Antibody substitutions at a helical surface of Nostoc FliS

The site considered here on the flagellar protein FliS from Nostoc is mostly helical and mostly polar. It presents amides, hydroxyls and carboxylates, with a few hydrophobic side chains among them. An antibody that covers such a surface strips water from these groups and has to supply hydrogen-bond partners at the right distance and angle in return. All structures and effects on binding described here are computed predictions, and none is a measurement.

Target sequence: MNDFTQTFLLRQEAQANLDNLVSNLQTIQTLLQEGQSPTIENIIKESIYLIEKIMPNLAFDNALKLTYLVRFLVNCLLDLETISSDTDKINQTIQEITIWHDTVITIFQSN

Starting antibody Fv: VH: EVQLVESGGDLVKPGGSLKLSCAASRFTVRSVNMSWVRQTPDKRLEWVATIRVISGTTYYPDSVKGRFTISRDNAKNTLYLQMSSLRSEDTAMYYCAREQSNAFFYWGQGTSVTVSS VL: DVVMTQTPLSLPVSLGDQASISCRSSQSVLDSDGNTNLHWYLQKPGQSPKVLMYKVSNRFSGVSDRFSGSGSGTDFTLKISRVEAEDLGVYFCSQLLQLPYTFGAGTKLELK

The predicted pose of the binder on its target:
Amino acid sequence: MNDFTQTFLLRQEAQANLDNLVSNLQTIQTLLQEGQSPTIENIIKESIYLIEKIMPNLAFDNALKLTYLVRFLVNCLLDLETISSDTDKINQTIQEITIWHDTVITIFQSN
Amino acid sequence: EVQLVESGGDLVKPGGSLKLSCAASRFTVRSVNMSWVRQTPDKRLEWVATIRVISGTTYYPDSVKGRFTISRDNAKNTLYLQMSSLRSEDTAMYYCAREQSNAFFYWGQGTSVTVSS
Amino acid sequence: DVVMTQTPLSLPVSLGDQASISCRSSQSVLDSDGNTNLHWYLQKPGQSPKVLMYKVSNRFSGVSDRFSGSGSGTDFTLKISRVEAEDLGVYFCSQLLQLPYTFGAGTKLELK
């Protein structure tokens, strides 16, 4: 596979993964509002995996922002039972996800 | 809580046009892949259109390509399907669907389209 | 196109029976990330389809643990350990890996 073809395939894959990350963040909010925990866990894990695949294809400043998103998602995953049982924590988490959702959209639009 | 409400289905003659709407609540249509899926009278499901997240890139099967256009109005949080050059084989219940994890996680109730002389 | 073949097309059962539904794809639905893009939906009488299982074995929120999905390659199975009245309807499998996205013809789960 020549360098041009490999670069093209990597760019398309990163764009698809970024689209999926944006969708995942909104779906986590939807599921938190519905109170469903097991599917939330799966979507969070998928989101962390997608970020790891996206980061090598981003400019440094944008990749750095996504390291903070990974930390946020890992904390959500570790605390998910506690978050899901407390309406105030659900609302706070949804507000934080909204900020990250907008941040990721901005990253996607700048690339 | 997530709701998708289709409207605009009607009885139309072959060669006619119709615009379907899908009003979304409790999520933003711009931030997820949205699709139209139809169920024909024999109860088979057929995917007919997708609009990608941010870019708005659209995809269609050959059966409707060039005749159907998926679009969205982000201010109204509404998905559309513009159908033209309608044929009898386009007769179906039309659903809008929200994609997640490469599956259709959320479906509307459907709107019925009948193409008949 | 990836053809999805479901068997049986009709599955008569008594309540409490175990039920098993097969879906075969004409080619692999395994993506580059190692995920198998095979999903199941249930359409109850008079309703729209609703997602039941995604990526073979993951139950969607609120789906009973009486449902389990398995399979690999091109052969997939949905099992219901004890059929209840609320399980009756048409089960569809799908793949959204390759365009055009395709569905199986459906398996109608109905009372004997």

Numbering is sequential along each chain. Antibody residues are marked heavy or light, and unmarked residues belong to FliS. Each variant is compared with the parent, the best design up to that point.

In the heavy R52N variant, predicted recognition of the target is far poorer. The parent's arginine, in CDR-H2, forms a salt bridge with D19. Asparagine is shorter and neutral and cannot make that ion pair, but the variant has no reliable modelled pose, so the cause is uncertain.

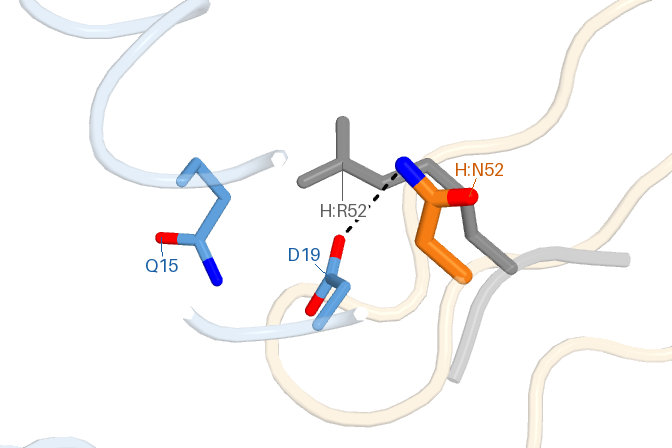
Heavy R52N near target Q15 and D19, with the old side chain in gray, the new one in orange and target residues in blue. Only one of the repeated predictions is pictured each time, with dashes for its possible hydrogen bonds; the discussion ignores those that don't recur across predictions.

The sequence containing heavy T28Y is predicted to bind about as tightly as the parent. This CDR-H1 threonine only grazes Q26. The tyrosine hydrogen-bonds to Q26 through its backbone, which does not require an aromatic ring. Elsewhere, light S61 trades some contact with Q36 and T39 for a hydrogen bond to S37. The parent is kept.

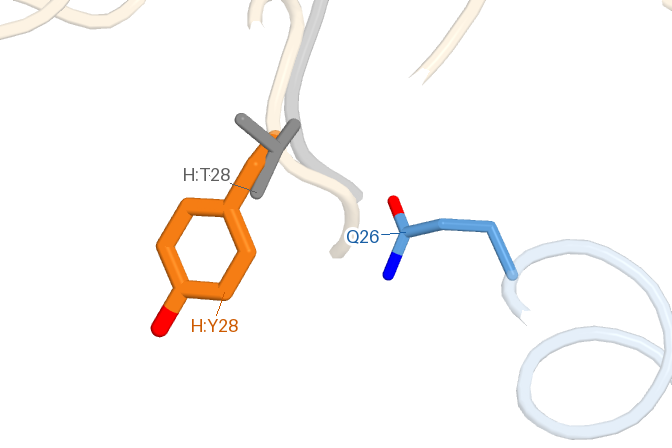
Heavy T28Y beside target Q26.

With light Y54R, predicted binding weakens. This framework tyrosine hydrogen-bonds to N42. Arginine can also donate hydrogen bonds, but it puts a flexible, charged chain in place of a rigid ring, which may suit the spot less well. The variant cannot be placed on the target with confidence.

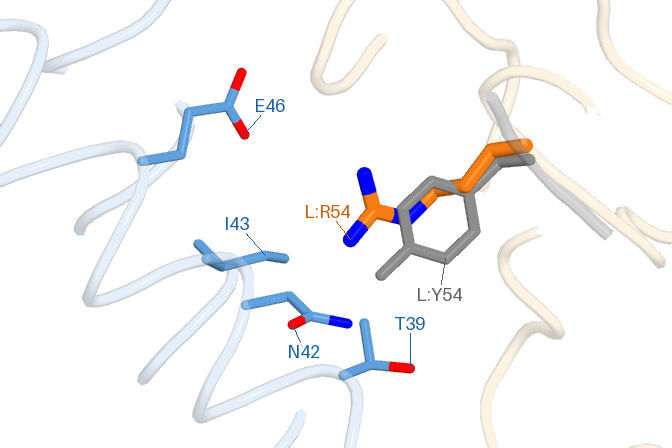
Light Y54R with target T39, N42, I43 and E46.

In the heavy F105T variant, modelled recognition is poorer. The CDR-H3 phenylalanine makes only glancing contact with T39, and no dependable pose emerges for threonine. So slight a contact does not explain the loss. The ring may help support the loop or the pairing of the chains.

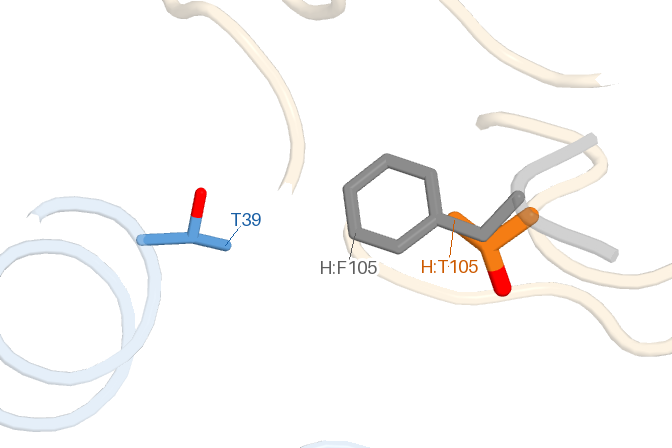
Heavy F105T near target T39.

The sequence containing heavy R52H is expected to bind more loosely. Histidine is shorter than arginine and mostly uncharged at neutral pH, so it is unlikely to reproduce the salt bridge to D19. As with asparagine, the pose is too uncertain to show whether charge or shape is responsible.

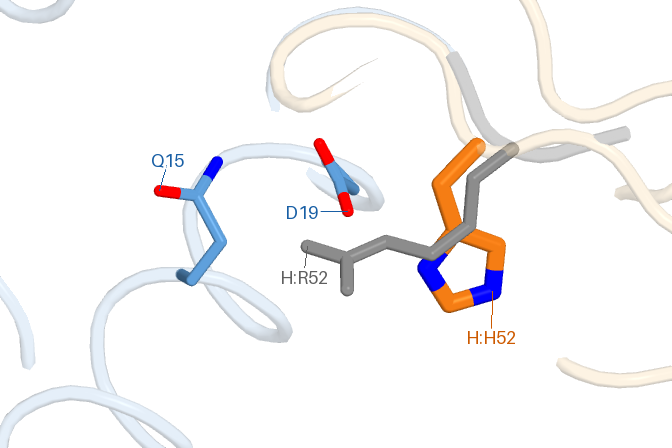
Heavy R52H near target Q15 and D19.

With heavy V53R, predicted binding holds about steady. The CDR-H2 valine rests against D19 and V22. Arginine lies along D19, N20 and S23, forms a salt bridge with D19, and hydrogen-bonds to N20 and the D19 backbone. The cost of ordering and desolvating a long, charged side chain may offset these gains. The parent is unchanged.

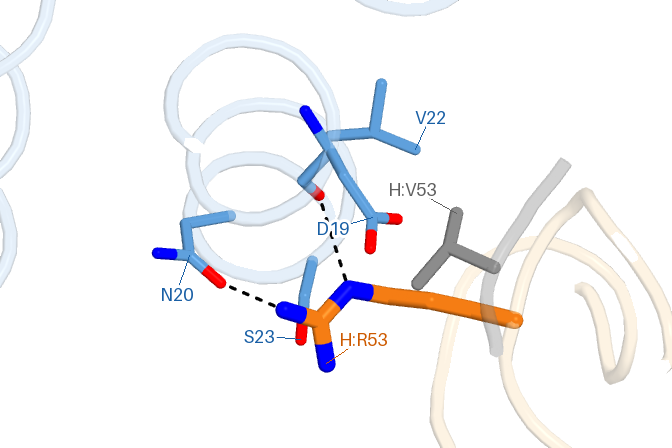
Heavy V53R with target D19, N20, V22 and S23.

In the heavy Q100N variant, predicted recognition is better. The CDR-H3 glutamine hydrogen-bonds to N24 and T27 and packs against both, as well as I43. Asparagine, one methylene shorter, gives up I43, keeps the rest and adds a hydrogen bond to the N24 backbone. The shorter amide seems to let neighbouring residues settle onto the target: heavy F105 now packs against T27, and heavy N33 and heavy Y106 gain hydrogen bonds to S23 and E34, respectively. This variant becomes the parent.

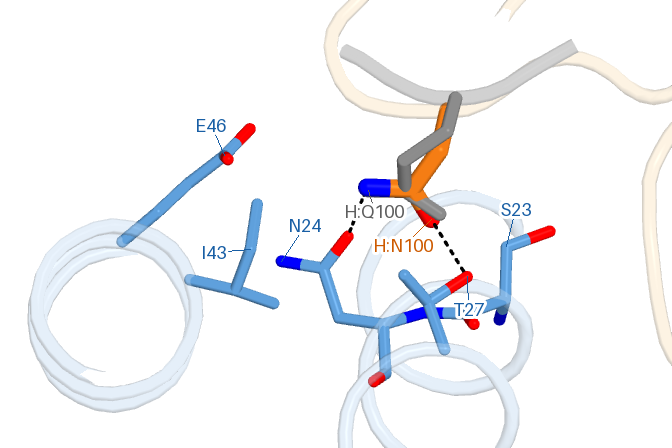
Heavy Q100N with target S23, N24, T27, I43 and E46.

The sequence containing heavy Y106K is predicted to bind more loosely. This CDR-H3 tyrosine covers T30 and hydrogen-bonds to E34. Lysine could in principle pair with the glutamate, but it lacks the flat surface that lies on T30. That may be the larger effect, though no trustworthy pose is available to confirm it.

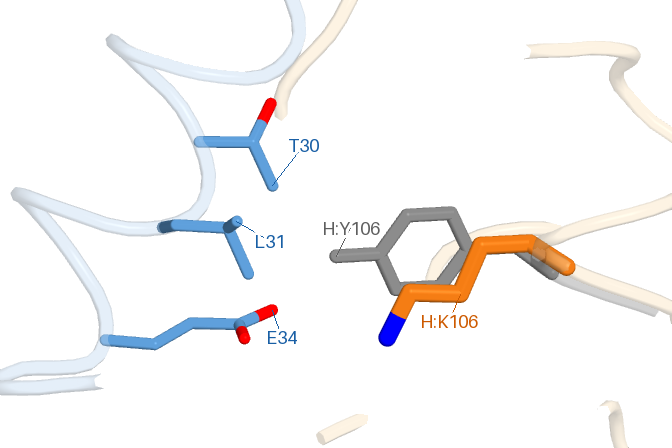
Heavy Y106K with target T30, L31 and E34.

With heavy N100H, predicted binding weakens sharply. The asparagine fits closely against N24 and T27, hydrogen-bonding to both, and the histidine variant has no convincing pose. A bulkier, rigid imidazole probably cannot put its donor and acceptor where the amide does.

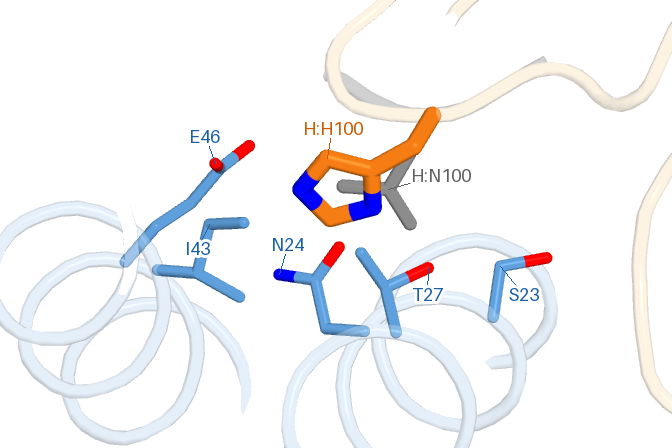
Heavy N100H with target S23, N24, T27, I43 and E46.

In the heavy R52V variant, modelled recognition is essentially intact. Arginine both packs against D19 and forms a salt bridge with it, while valine keeps only the packing. The ion pair therefore appears dispensable, at least in this parent, and lost charge alone is a doubtful explanation for the asparagine and histidine results. Those variants lacked heavy Q100N, so the comparison is imperfect. Arginine stays.

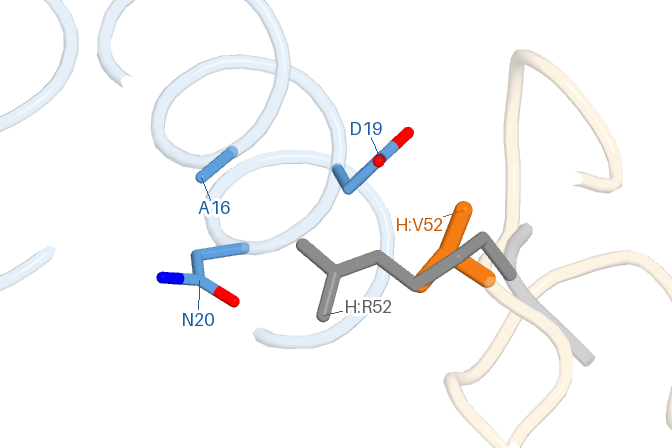
Heavy R52V with target A16, D19 and N20.

The sequence containing heavy R98N is expected to bind more loosely. From the base of CDR-H3, arginine hydrogen-bonds to T27 and T30, whereas asparagine scarcely reaches T27. New hydrogen bonds from heavy N100 to the S23 backbone and from light N58 to N42 do not compensate. This position seems to need a donor with a long reach.

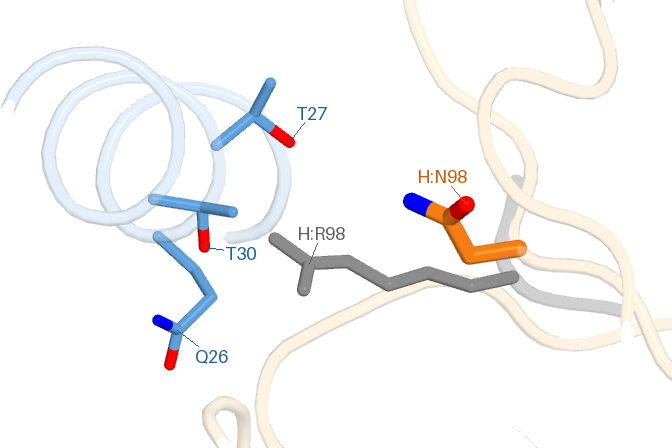
Heavy R98N with target Q26, T27 and T30.

With heavy V53S, predicted binding improves greatly. Serine gives up valine's packing against D19 and V22 and hydrogen-bonds to the D19 backbone. Nearby, heavy N33 and heavy R52 gain hydrogen bonds to N20, and heavy S31 forms a backbone-to-backbone bond with S23 as heavy V32 and heavy N33 let go of that residue. Arginine at heavy position 53 also reached the D19 backbone, without benefit, so serine's small size probably matters too, letting CDR-H1 and CDR-H2 reseat on the helix. This variant is the new parent.

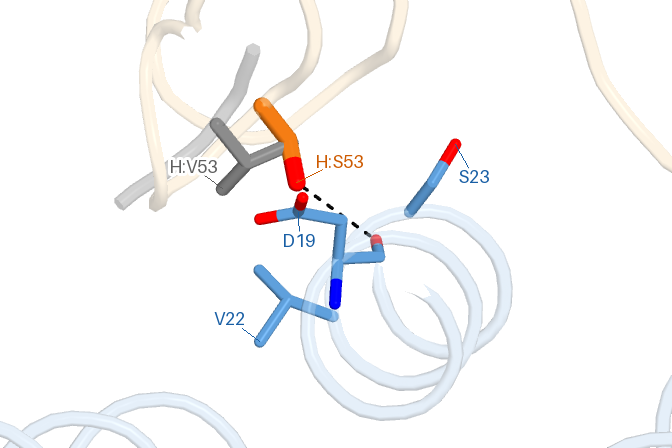
Heavy V53S with target D19, V22 and S23.

In the heavy V32S variant, predicted recognition is better. The CDR-H1 valine packs against Q26, and serine hydrogen-bonds to it instead. The adjacent heavy S31 also gains packing and a backbone hydrogen bond to Q26. Either the new hydroxyl or the removal of a branched side chain could be responsible. The substitution is carried forward.

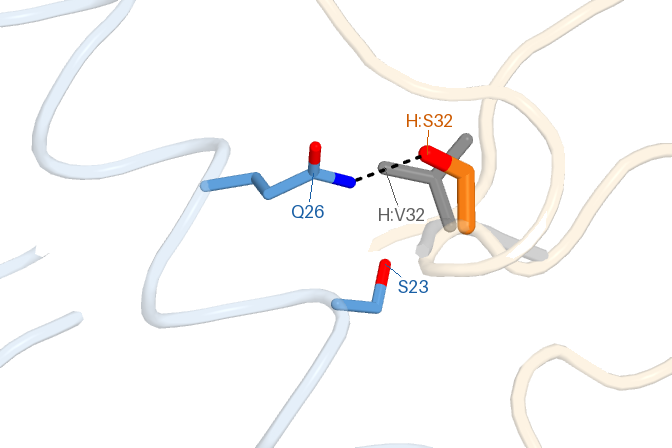
Heavy V32S with target S23 and Q26.

The sequence containing light R59E is predicted to bind with much the same tightness. This CDR-L2 position hydrogen-bonds to T39 through its backbone both before and after. The side chain makes no evident contact, which probably explains why reversing its charge matters so little. The parent is kept.

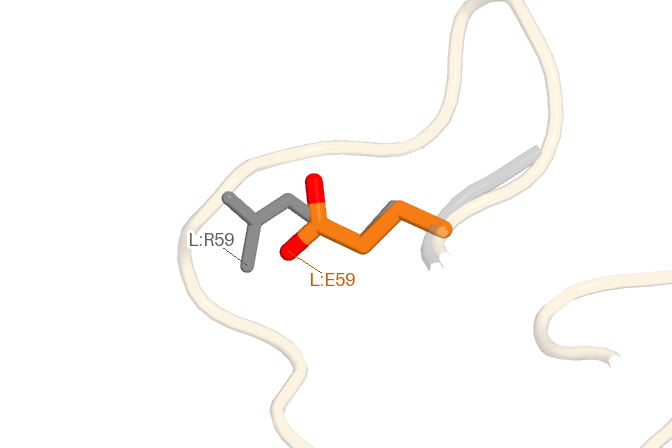
Heavy-chain partner aside, light R59E is shown with no target residue close enough to be drawn.

With heavy S32A, predicted binding holds roughly steady. Alanine loses the hydrogen bond to Q26 and only brushes S23 and Q26, while heavy F27 replaces heavy S31 in packing against Q26. Since the hydroxyl can go at little cost, serine's advantage over valine likely comes mainly from its smaller size. Serine stays.

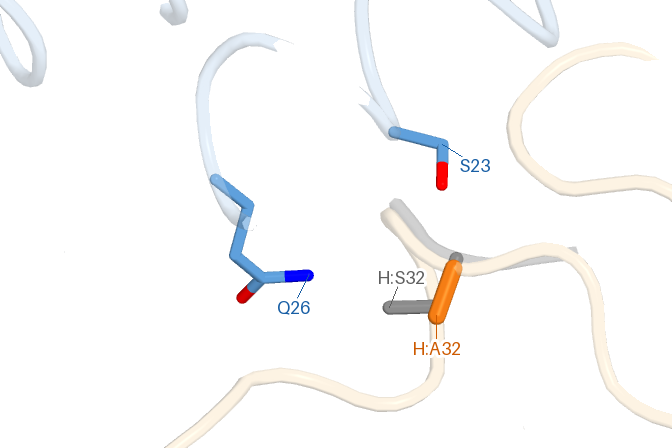
Heavy S32A with target S23 and Q26.

In the heavy S31N variant, modelled recognition is largely intact. The CDR-H1 serine hydrogen-bonds to H101 and, through its backbone, to S23 and Q26. Asparagine loses these bonds but still packs against Q26 and H101 and extends to V22. Heavy F27 gains packing on Q26, and heavy E99 a backbone hydrogen bond to S23. The exchange appears about even, and the parent stands.

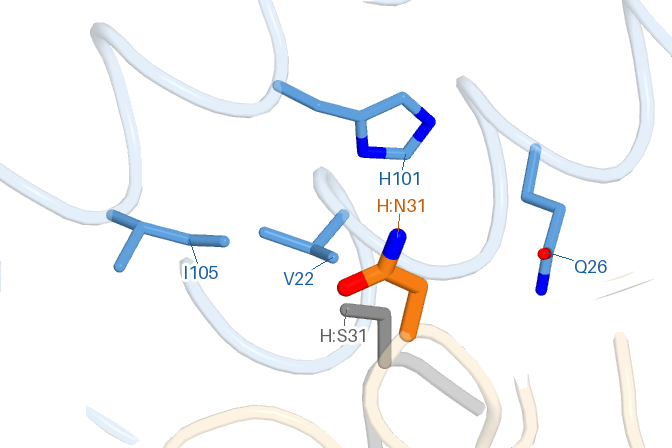
Heavy S31N with target V22, Q26, H101 and I105.

The sequence containing heavy S101Y is predicted to bind more loosely. The CDR-H3 serine hydrogen-bonds to E46. Tyrosine packs against I43 and E46 without making that bond, and a new hydrogen bond from light Y54 to T39 does not recover the loss. Covering a carboxylate while removing one of its partners is probably unfavorable.

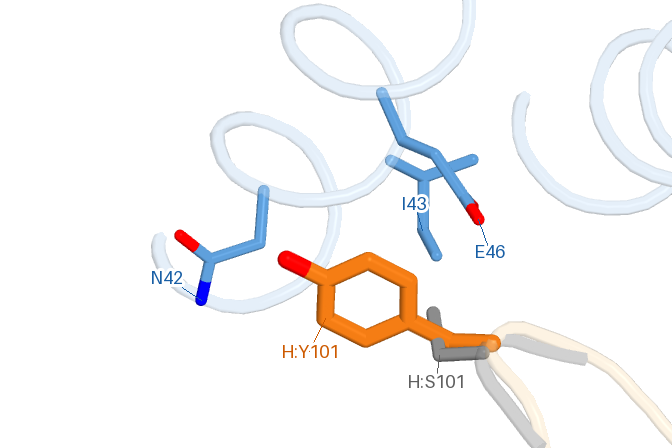
Heavy S101Y with target N42, I43 and E46.

The best design overall carries heavy Q100N, heavy V53S and heavy V32S. It is predicted to bind far better than the starting antibody, and its interface is modelled with confidence.

Final antibody Fv: VH: EVQLVESGGDLVKPGGSLKLSCAASRFTVRSSNMSWVRQTPDKRLEWVATIRSISGTTYYPDSVKGRFTISRDNAKNTLYLQMSSLRSEDTAMYYCARENSNAFFYWGQGTSVTVSS VL: DVVMTQTPLSLPVSLGDQASISCRSSQSVLDSDGNTNLHWYLQKPGQSPKVLMYKVSNRFSGVSDRFSGSGSGTDFTLKISRVEAEDLGVYFCSQLLQLPYTFGAGTKLELK

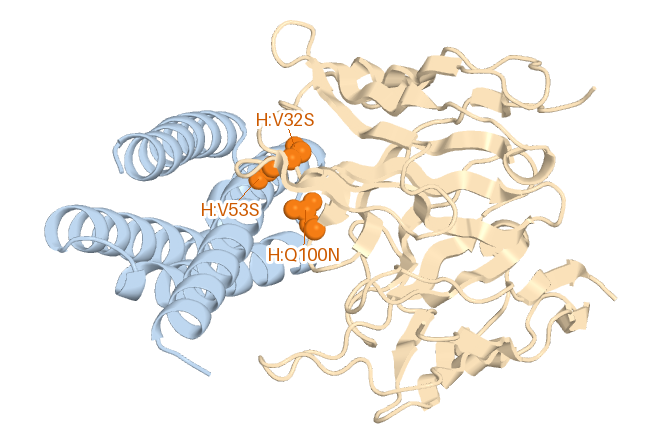
The final complex, with the target in pale blue, the antibody in pale orange and side chains that differ from the start as orange spheres.

The predictions favor compact side chains where the heavy chain meets the helix running from D19 to T27. That means serine at heavy 53 against the D19 backbone, serine or alanine at heavy 32 beside Q26, and asparagine at heavy 100 bonding to S23, N24 and T27. They also favor keeping the long donor heavy R98 for T27 and T30, the small hydroxyl of heavy S101 for E46, and the aromatic rings of heavy F105 at T27 and I43, heavy Y106 at T30 and E34, and light Y54 at T39 and N42. Heavy I54 against L18, V22 and I105, and the salt bridge from light D33 to K53, also belong to the modelled interface but are untested.

Heavy 28, heavy 31 and light 59 tolerate the substitutions tried, and heavy 52 accepts valine in place of arginine, although asparagine and histidine fare poorly there. The predictions argue against bulky rings at heavy 100 and 101, against shortening heavy R98, and against replacing those aromatics. Positive charge placed near the target's carboxylates brings no predicted gain in these variants, and a close fit of small polar groups appears to count for more.